The target is an HD domain protein.

Target sequence: MNTNALVKDTLFKMIRYFGNDVKRINHAMKVHTFAKAIGESETISDNQLQLLEVAAILHDIGIKESERKYNSSSGTHQEIEGPPIARELLSDFQLESEIVDRICYLIGNHHTYSNVDGIDFQILIEADLLVNIFEDSLSEQAIKLLKEKYFKTKAGIVILECMYGVH

Starting minibinder sequence: MKSLKEIIDDMRENRDEFRANPEEYKEKYVAELRAFLKGATEDDWFELVDYYVEDYDDPILGSVLKAVLRS

Modelled complex:
Amino acid sequence: MNTNALVKDTLFKMIRYFGNDVKRINHAMKVHTFAKAIGESETISDNQLQLLEVAAILHDIGIKESERKYNSSSGTHQEIEGPPIARELLSDFQLESEIVDRICYLIGNHHTYSNVDGIDFQILIEADLLVNIFEDSLSEQAIKLLKEKYFKTKAGIVILECMYGVH
Amino acid sequence: MKSLKEIIDDMRENRDEFRANPEEYKEKYVAELRAFLKGATEDDWFELVDYYVEDYDDPILGSVLKAVLRS
Repeated sequence: MNTNALVKDTLFKMIRYFGNDVKRINHAMKVHTFAKAIGESETISDNQLQLLEVAAILHDIGIKESERKYNSSSGTHQEIEGPPIARELLSDFQLESEIVDRICYLIGNHHTYSNVDGIDFQILIEADLLVNIFEDSLSEQAIKLLKEKYFKTKAGIVILECMYGVH
Repeated sequence: MKSLKEIIDDMRENRDEFRANPEEYKEKYVAELRAFLKGATEDDWFELVDYYVEDYDDPILGSVLKAVLRS
């Protein structure tokens, strides 16, 4: 399955899974768009870009089950519930096991920034923050703190500076 | 005075207060965080954004953290 077909089918699985939670669907689509743009600009490998696009679409997939089981969508609970859901949704795509394992690792750690261990993970957190900064109406001070601590890619920094006017 | 971690831990321990009166809970902890932040170091501000990235989706903790980080 080529990357475009995989991304389309992953999007439909995510949409069907969230159903009427349109906010979560739209958030995931925005994060995917930023992750793809940063990944292409940073010239990561085709395999890394494929897993990154899938991980970005599915990164919040654990929220629904976390709220159901724990009455909580804390980062810890999402990180527990997300990976098995993603693994099930991806099970009929015949992806290499190493790719599925990496996607699940990204999902299972995406609120634990101390565990960032590669360019794929770094791009995911930058893409997620670009969306959350606007959705949460963060102050210029908060944006500068996030930039200093968590933005490392050249493309991610350019996008952040353009969108939010920080330097 | 309480450290940032102590304020956050107190928020987590008192989640039932949110259930009873979410606006009073939010006002209480926003005020405590803002008082702490008046004397905060750069490291304290970085620790606060660490809590944000962990829990911005949590309707209890996230509501407080976002309110402090918005202005």

All structures and binding effects here are computed and would need experimental confirmation.

In the variant with binder mutations p.Lys66Glu and p.Arg70Glu, predicted recognition of the target is poorer than in the reference (the best design so far, initially the starting sequence). Lys66 forms a salt bridge with target Asp136, whereas Glu66 puts a like charge beside it. Glu70 loses arginine's hydrogen bond to the Asp136 backbone, so either mutation could be responsible.

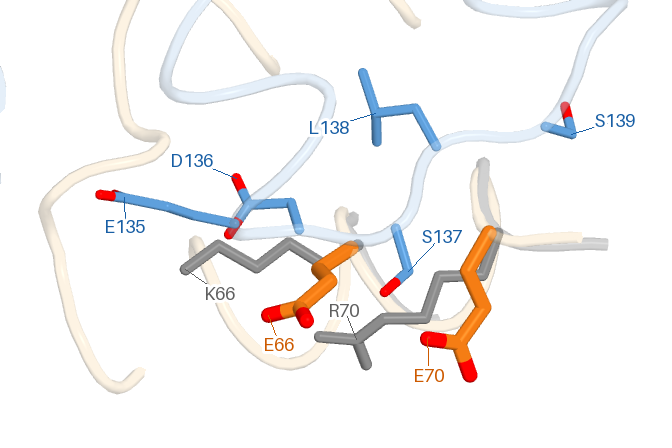
Binder p.Lys66Glu and p.Arg70Glu near target Asp136 and Ser137, with old side chains gray, new ones orange and target residues blue. These views use one predicted model apiece and draw its polar contacts as dashes; the text goes by what most predictions agree on, which may be fewer bonds.

When p.Asp58Glu and p.Arg70Trp are introduced into the reference, predicted binding weakens. The longer Glu58 reaches target Ser73 as well as Ser74, while Trp70 hydrogen-bonds to the backbone of target Ser137 instead of Asp136. These small shifts do not clearly explain the loss.

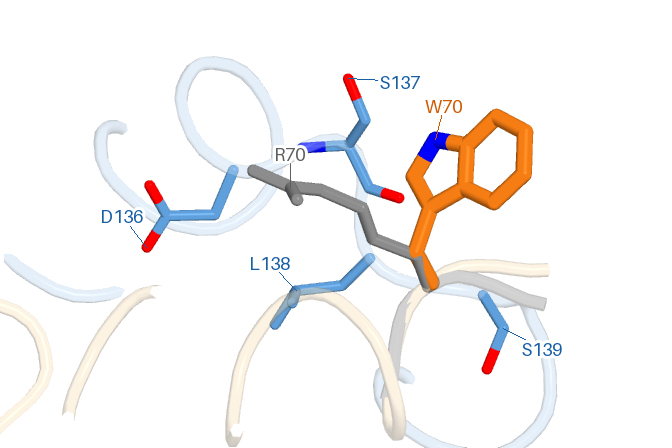
Binder p.Arg70Trp beside target Asp136 through Ser139.

Note that p.Leu69Ala is expected to weaken the complex. Alanine keeps the backbone hydrogen bonds to target Ser139 but no longer reaches target Ala142, suggesting that leucine's nonpolar contact matters.

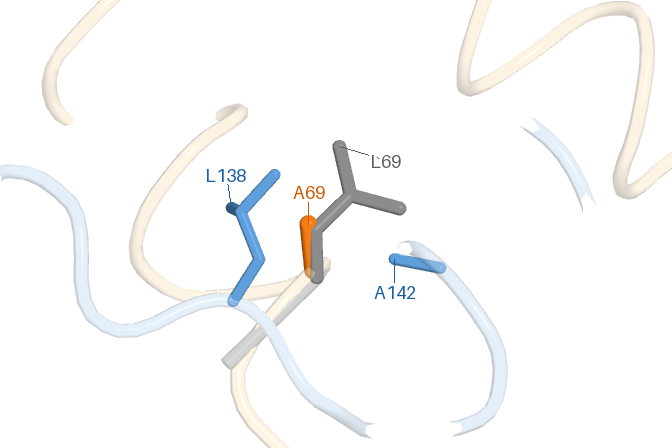
Binder p.Leu69Ala with target Leu138 and Ala142.

The sequence containing p.Glu42Leu and p.Val49Leu is predicted to bind more tightly and becomes the reference. Leu42 makes little contact but removes a negative charge near target Glu148. Leu49 keeps valine's contacts with target Leu145 and Leu146 and extends to Tyr150, while the backbones of binder Phe46 and Asp50 gain hydrogen bonds to target Lys149 and Tyr150, respectively. Reduced repulsion and fuller hydrophobic packing could both contribute.

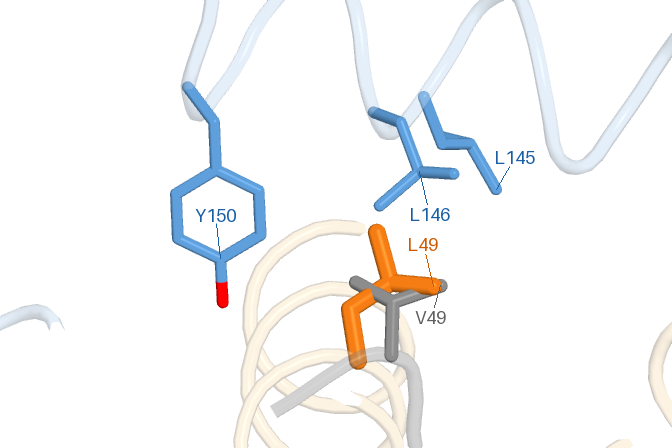
Binder p.Val49Leu among target Leu145, Leu146 and Tyr150.

In the p.Val53Asn and p.Glu54Thr variant, modelled recognition is poorer than in the reference. Asn53 retains valine's contacts and adds a hydrogen bond to target Tyr150, but Thr54 loses bonds to target Thr76 and His111. The cost may come from those losses or from placing a polar amide against target Tyr113 and Tyr150.

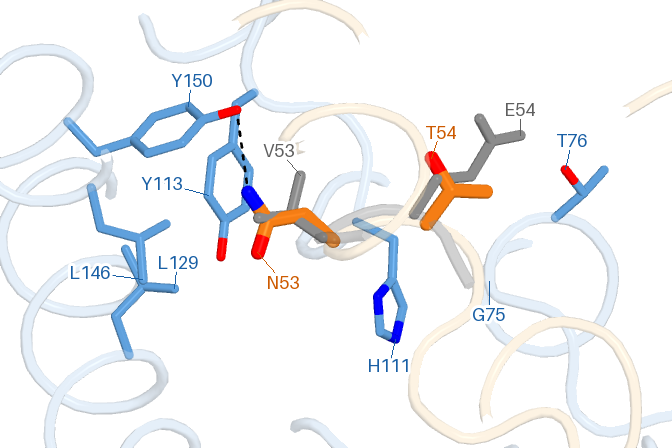
Binder p.Val53Asn and p.Glu54Thr with target Thr76, His111, Tyr113 and Tyr150.

When p.Arg15Thr and p.Leu69His are introduced, predicted binding is greatly weakened. Arg15 only grazes the target, whereas Leu69 engages target Ser139 and Ala142. Neither replacement holds a lasting contact, and the binder shifts position. Losing the Leu69 anchor is the likelier cause, though it is not isolated here.

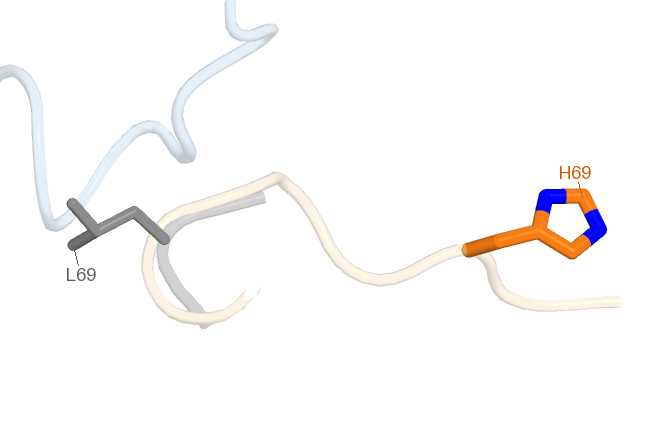
Binder p.Leu69His, with the old binder laid onto the new pose.

The mutation p.Tyr56Glu is expected to weaken the complex severely. Tyr56 rests against target His111 and Asn132 and hydrogen-bonds to Asp128 and Asn132. With glutamate the binder cannot be placed reliably, so its contacts are unknown, but a carboxylate plausibly suits this acidic neighborhood poorly.

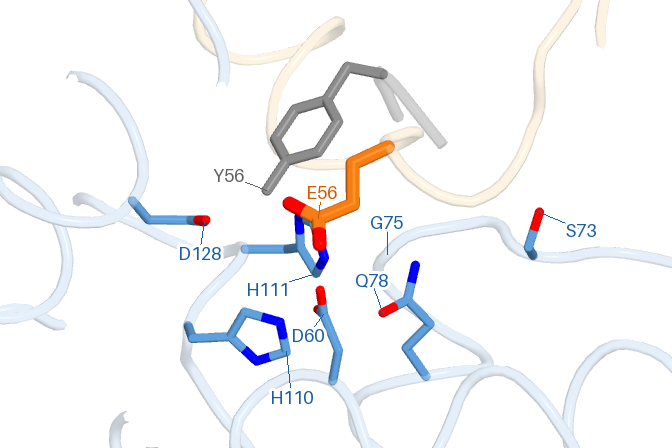
Binder p.Tyr56Glu laid onto the earlier pose, near target Asp60, His111 and Asp128.

The sequence containing p.Asp55Trp and p.Asp57Ile is predicted to bind more loosely. Trp55 still touches target Ser74 but loses the hydrogen bond to the Gly75 backbone. Ile57 lies against target Ile63, Ser74 and Gln78, giving up a salt bridge to Arg24 and a hydrogen bond to Gln78. Packing apparently cannot replace these polar links, even with a like charge removed near target Asp60.

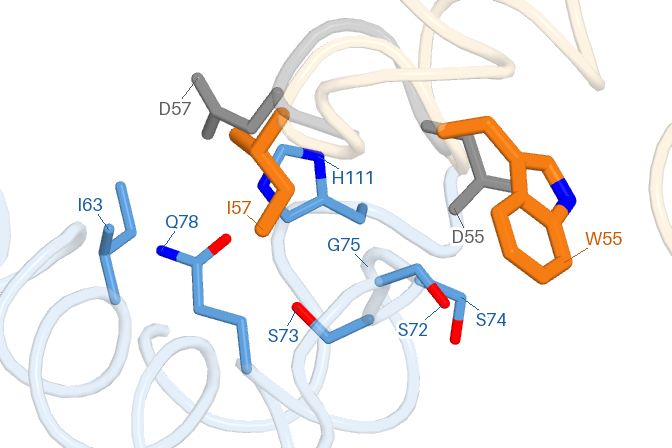
Binder p.Asp55Trp and p.Asp57Ile with target Ile63, Ser74, Gly75 and Gln78.

In the p.Tyr56Arg variant, predicted recognition improves, making this the new reference. Arg56 gives up tyrosine's contacts with target His111 and Asp128, keeps the hydrogen bond to Asn132, and forms salt bridges with Glu135 and Asp136. A long, positive side chain appears to complement this acidic patch, which also fits the glutamate result.

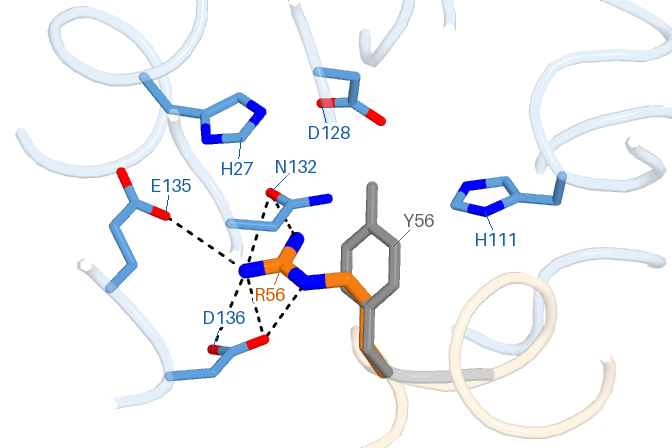
Binder p.Tyr56Arg with target Asn132, Glu135 and Asp136.

When p.Arg19Lys is introduced, computed binding is essentially unchanged, and the reference keeps arginine. Lysine loses the hydrogen bond to the backbone of target Asn71, suggesting that this bond contributes little.

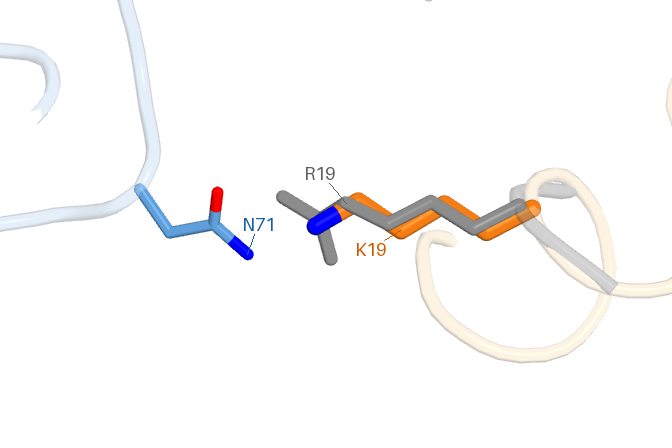
Binder p.Arg19Lys beside target Asn71.

Together, p.Arg56Tyr and p.Leu69Pro are expected to weaken the complex greatly. Tyr56 recovers its earlier contacts at the expense of both salt bridges. Pro69 keeps the bonds to target Ser139 but touches Leu138 instead of Ala142. The reversion undoes a predicted gain, and proline may add to the cost by straining its helix.

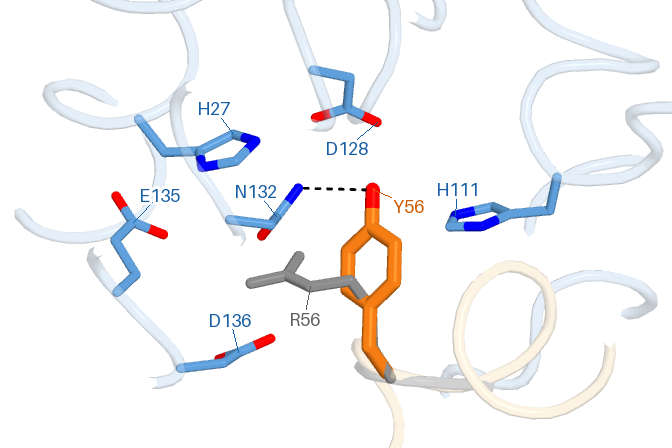
Binder p.Arg56Tyr with target His111, Asp128, Glu135 and Asp136.

The sequence containing p.Glu54Ile is predicted to bind about as tightly as the reference and is not carried forward. Isoleucine loses the hydrogen bond to target Thr76 but preserves the backbone bond to Gly75, which may be the more important link.

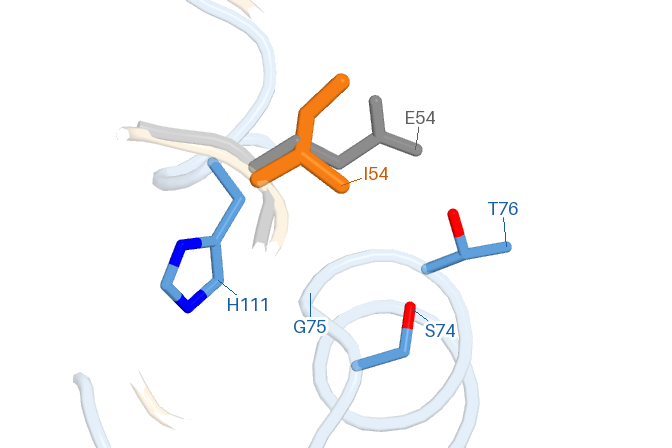
Binder p.Glu54Ile beside target Gly75 and Thr76.

In the p.Phe46Leu and p.Leu69Tyr variant, modelled recognition is poorer. Leu46 stays against target Lys149 and exchanges contact with Glu148 for Leu145, while Tyr69 reproduces leucine's contacts. Nothing here clearly accounts for the decline.

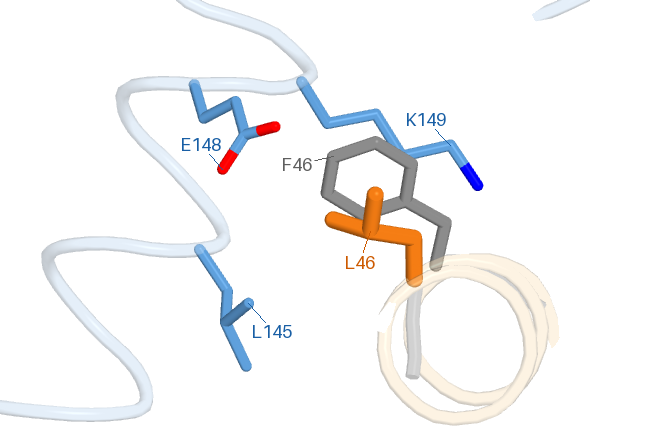
Binder p.Phe46Leu with target Leu145, Glu148 and Lys149.

When p.Glu54Tyr and p.Leu69Tyr are introduced, predicted binding weakens. Tyr54 adds packing against target Gly75, Thr76 and His111, and Tyr69 again holds target Ser139 and Ala142, so the contacts leave the result unexplained. Tyr69 is common to this variant and the previous one, making it a suspect, though an unproven one.

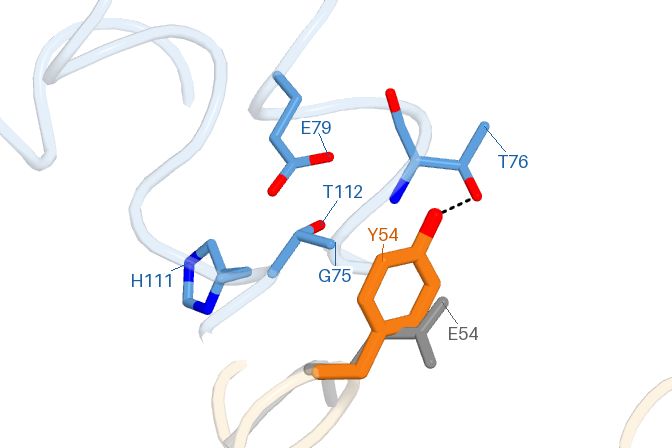
Binder p.Glu54Tyr with target Gly75, Thr76 and His111.

Note that p.Phe46Asp with p.Asp50Trp is expected to weaken the complex. Asp46 still touches target Lys149 but loses the backbone bond to it and the contact with Glu148. Trp50 merely brushes target Tyr150, forfeiting the hydrogen bonds to it and the salt bridge to Lys149. Disrupting this network probably loosens the binder helix's grip.

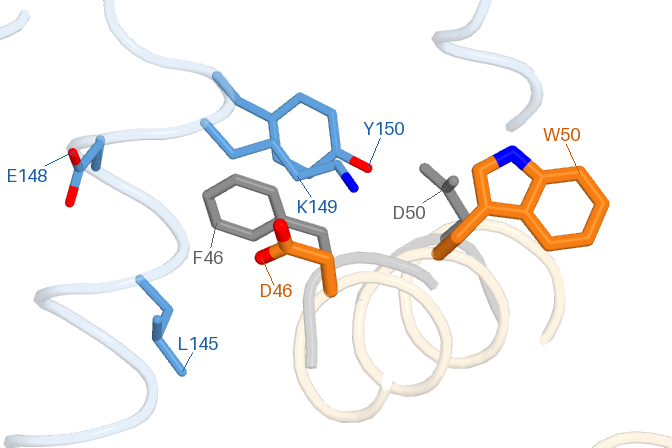
Binder p.Phe46Asp and p.Asp50Trp with target Glu148, Lys149 and Tyr150.

The sequence containing p.Asp58Leu is predicted to bind far more loosely. Asp58 only skims target Ser72 through Ser74, and Leu58 makes no persistent contact, so direct interactions explain little. Elsewhere, binder Glu54 loses its backbone bond to target Gly75, and binder Leu49 and Asp50 lose contacts with target Tyr150. Aspartate may help shape the binder's loop.

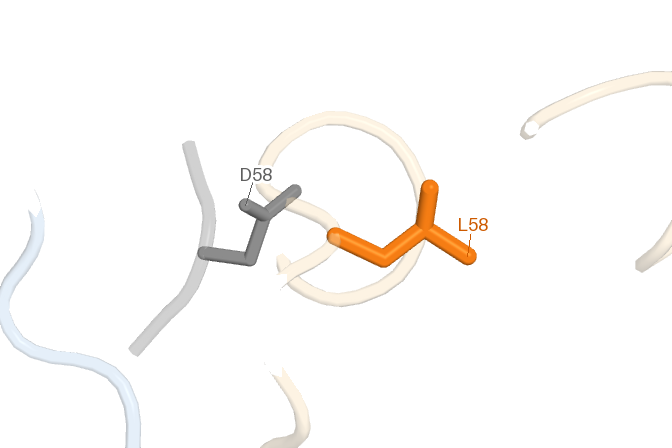
Binder p.Asp58Leu, with the old binder superimposed on the new pose.

In the p.Ser71Tyr variant, predicted recognition roughly equals that of the reference, which is retained. Both side chains scarcely reach target Ser139, so the binder's terminal residue probably matters little.

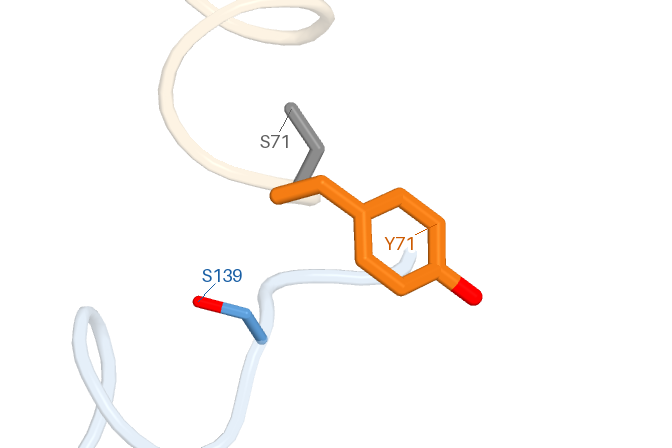
Binder p.Ser71Tyr near target Ser139.

When p.Asp58Gln and p.Ser71Ala are introduced, computed binding weakens. Gln58 makes fuller contact with target Ser73 and Ser74, as does Ala71 with target Ser139, yet binder Asp50 and Asp55 each lose a hydrogen bond, to target Tyr150 and Gly75 respectively. This fits a structural role for Asp58 without isolating it.

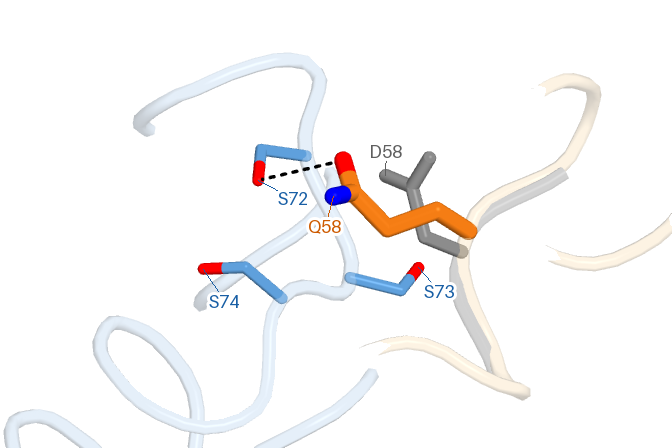
Binder p.Asp58Gln beside target Ser72, Ser73 and Ser74.

The best design carries p.Glu42Leu, p.Val49Leu and p.Tyr56Arg. It is predicted to bind better than the starting sequence, with a confidently modelled interface.

Final sequence: MKSLKEIIDDMRENRDEFRANPEEYKEKYVAELRAFLKGATLDDWFELLDYYVEDRDDPILGSVLKAVLRS

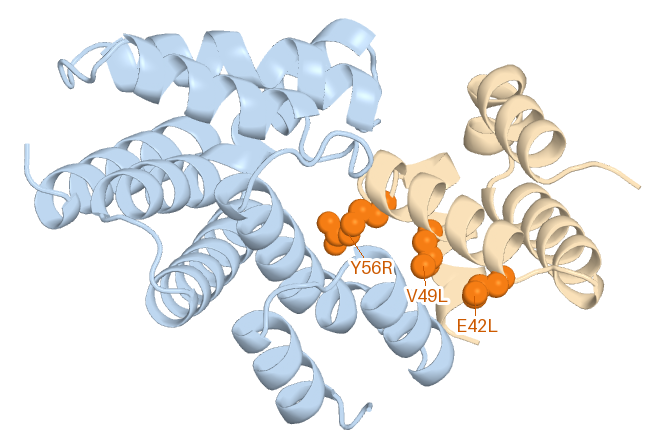
The final complex, with the target pale blue, the binder pale orange and the mutated side chains as orange spheres.

The predictions favor a binder helix with a hydrophobic face, in which Trp45, Phe46, Leu49 and Val53 cover the target surface around Leu145, Leu146, Lys149 and Tyr150. Leucines at binder positions 42 and 49 are favored as a pair, with Asp50 alongside to engage target Lys149 and Tyr150. In the binder's loop, they favor arginine at 56 facing target Glu135 and Asp136. They also support keeping binder Asp55 for target Gly75, binder Asp57 for target Arg24, and binder Asp58 despite its sparse contacts. On the binder's last helix, Lys66 suits target Asp136, and leucine is the preferred residue of those tried at 69.

Binder positions 19, 54 and 71 tolerate the single mutations tried, without predicted gain. The clearest things to avoid are glutamate at 56, leucine at 58 and trimming 69 to alanine. Paired mutations also argue against acidic residues near target Asp136 and against exchanging salt bridges for hydrophobic bulk.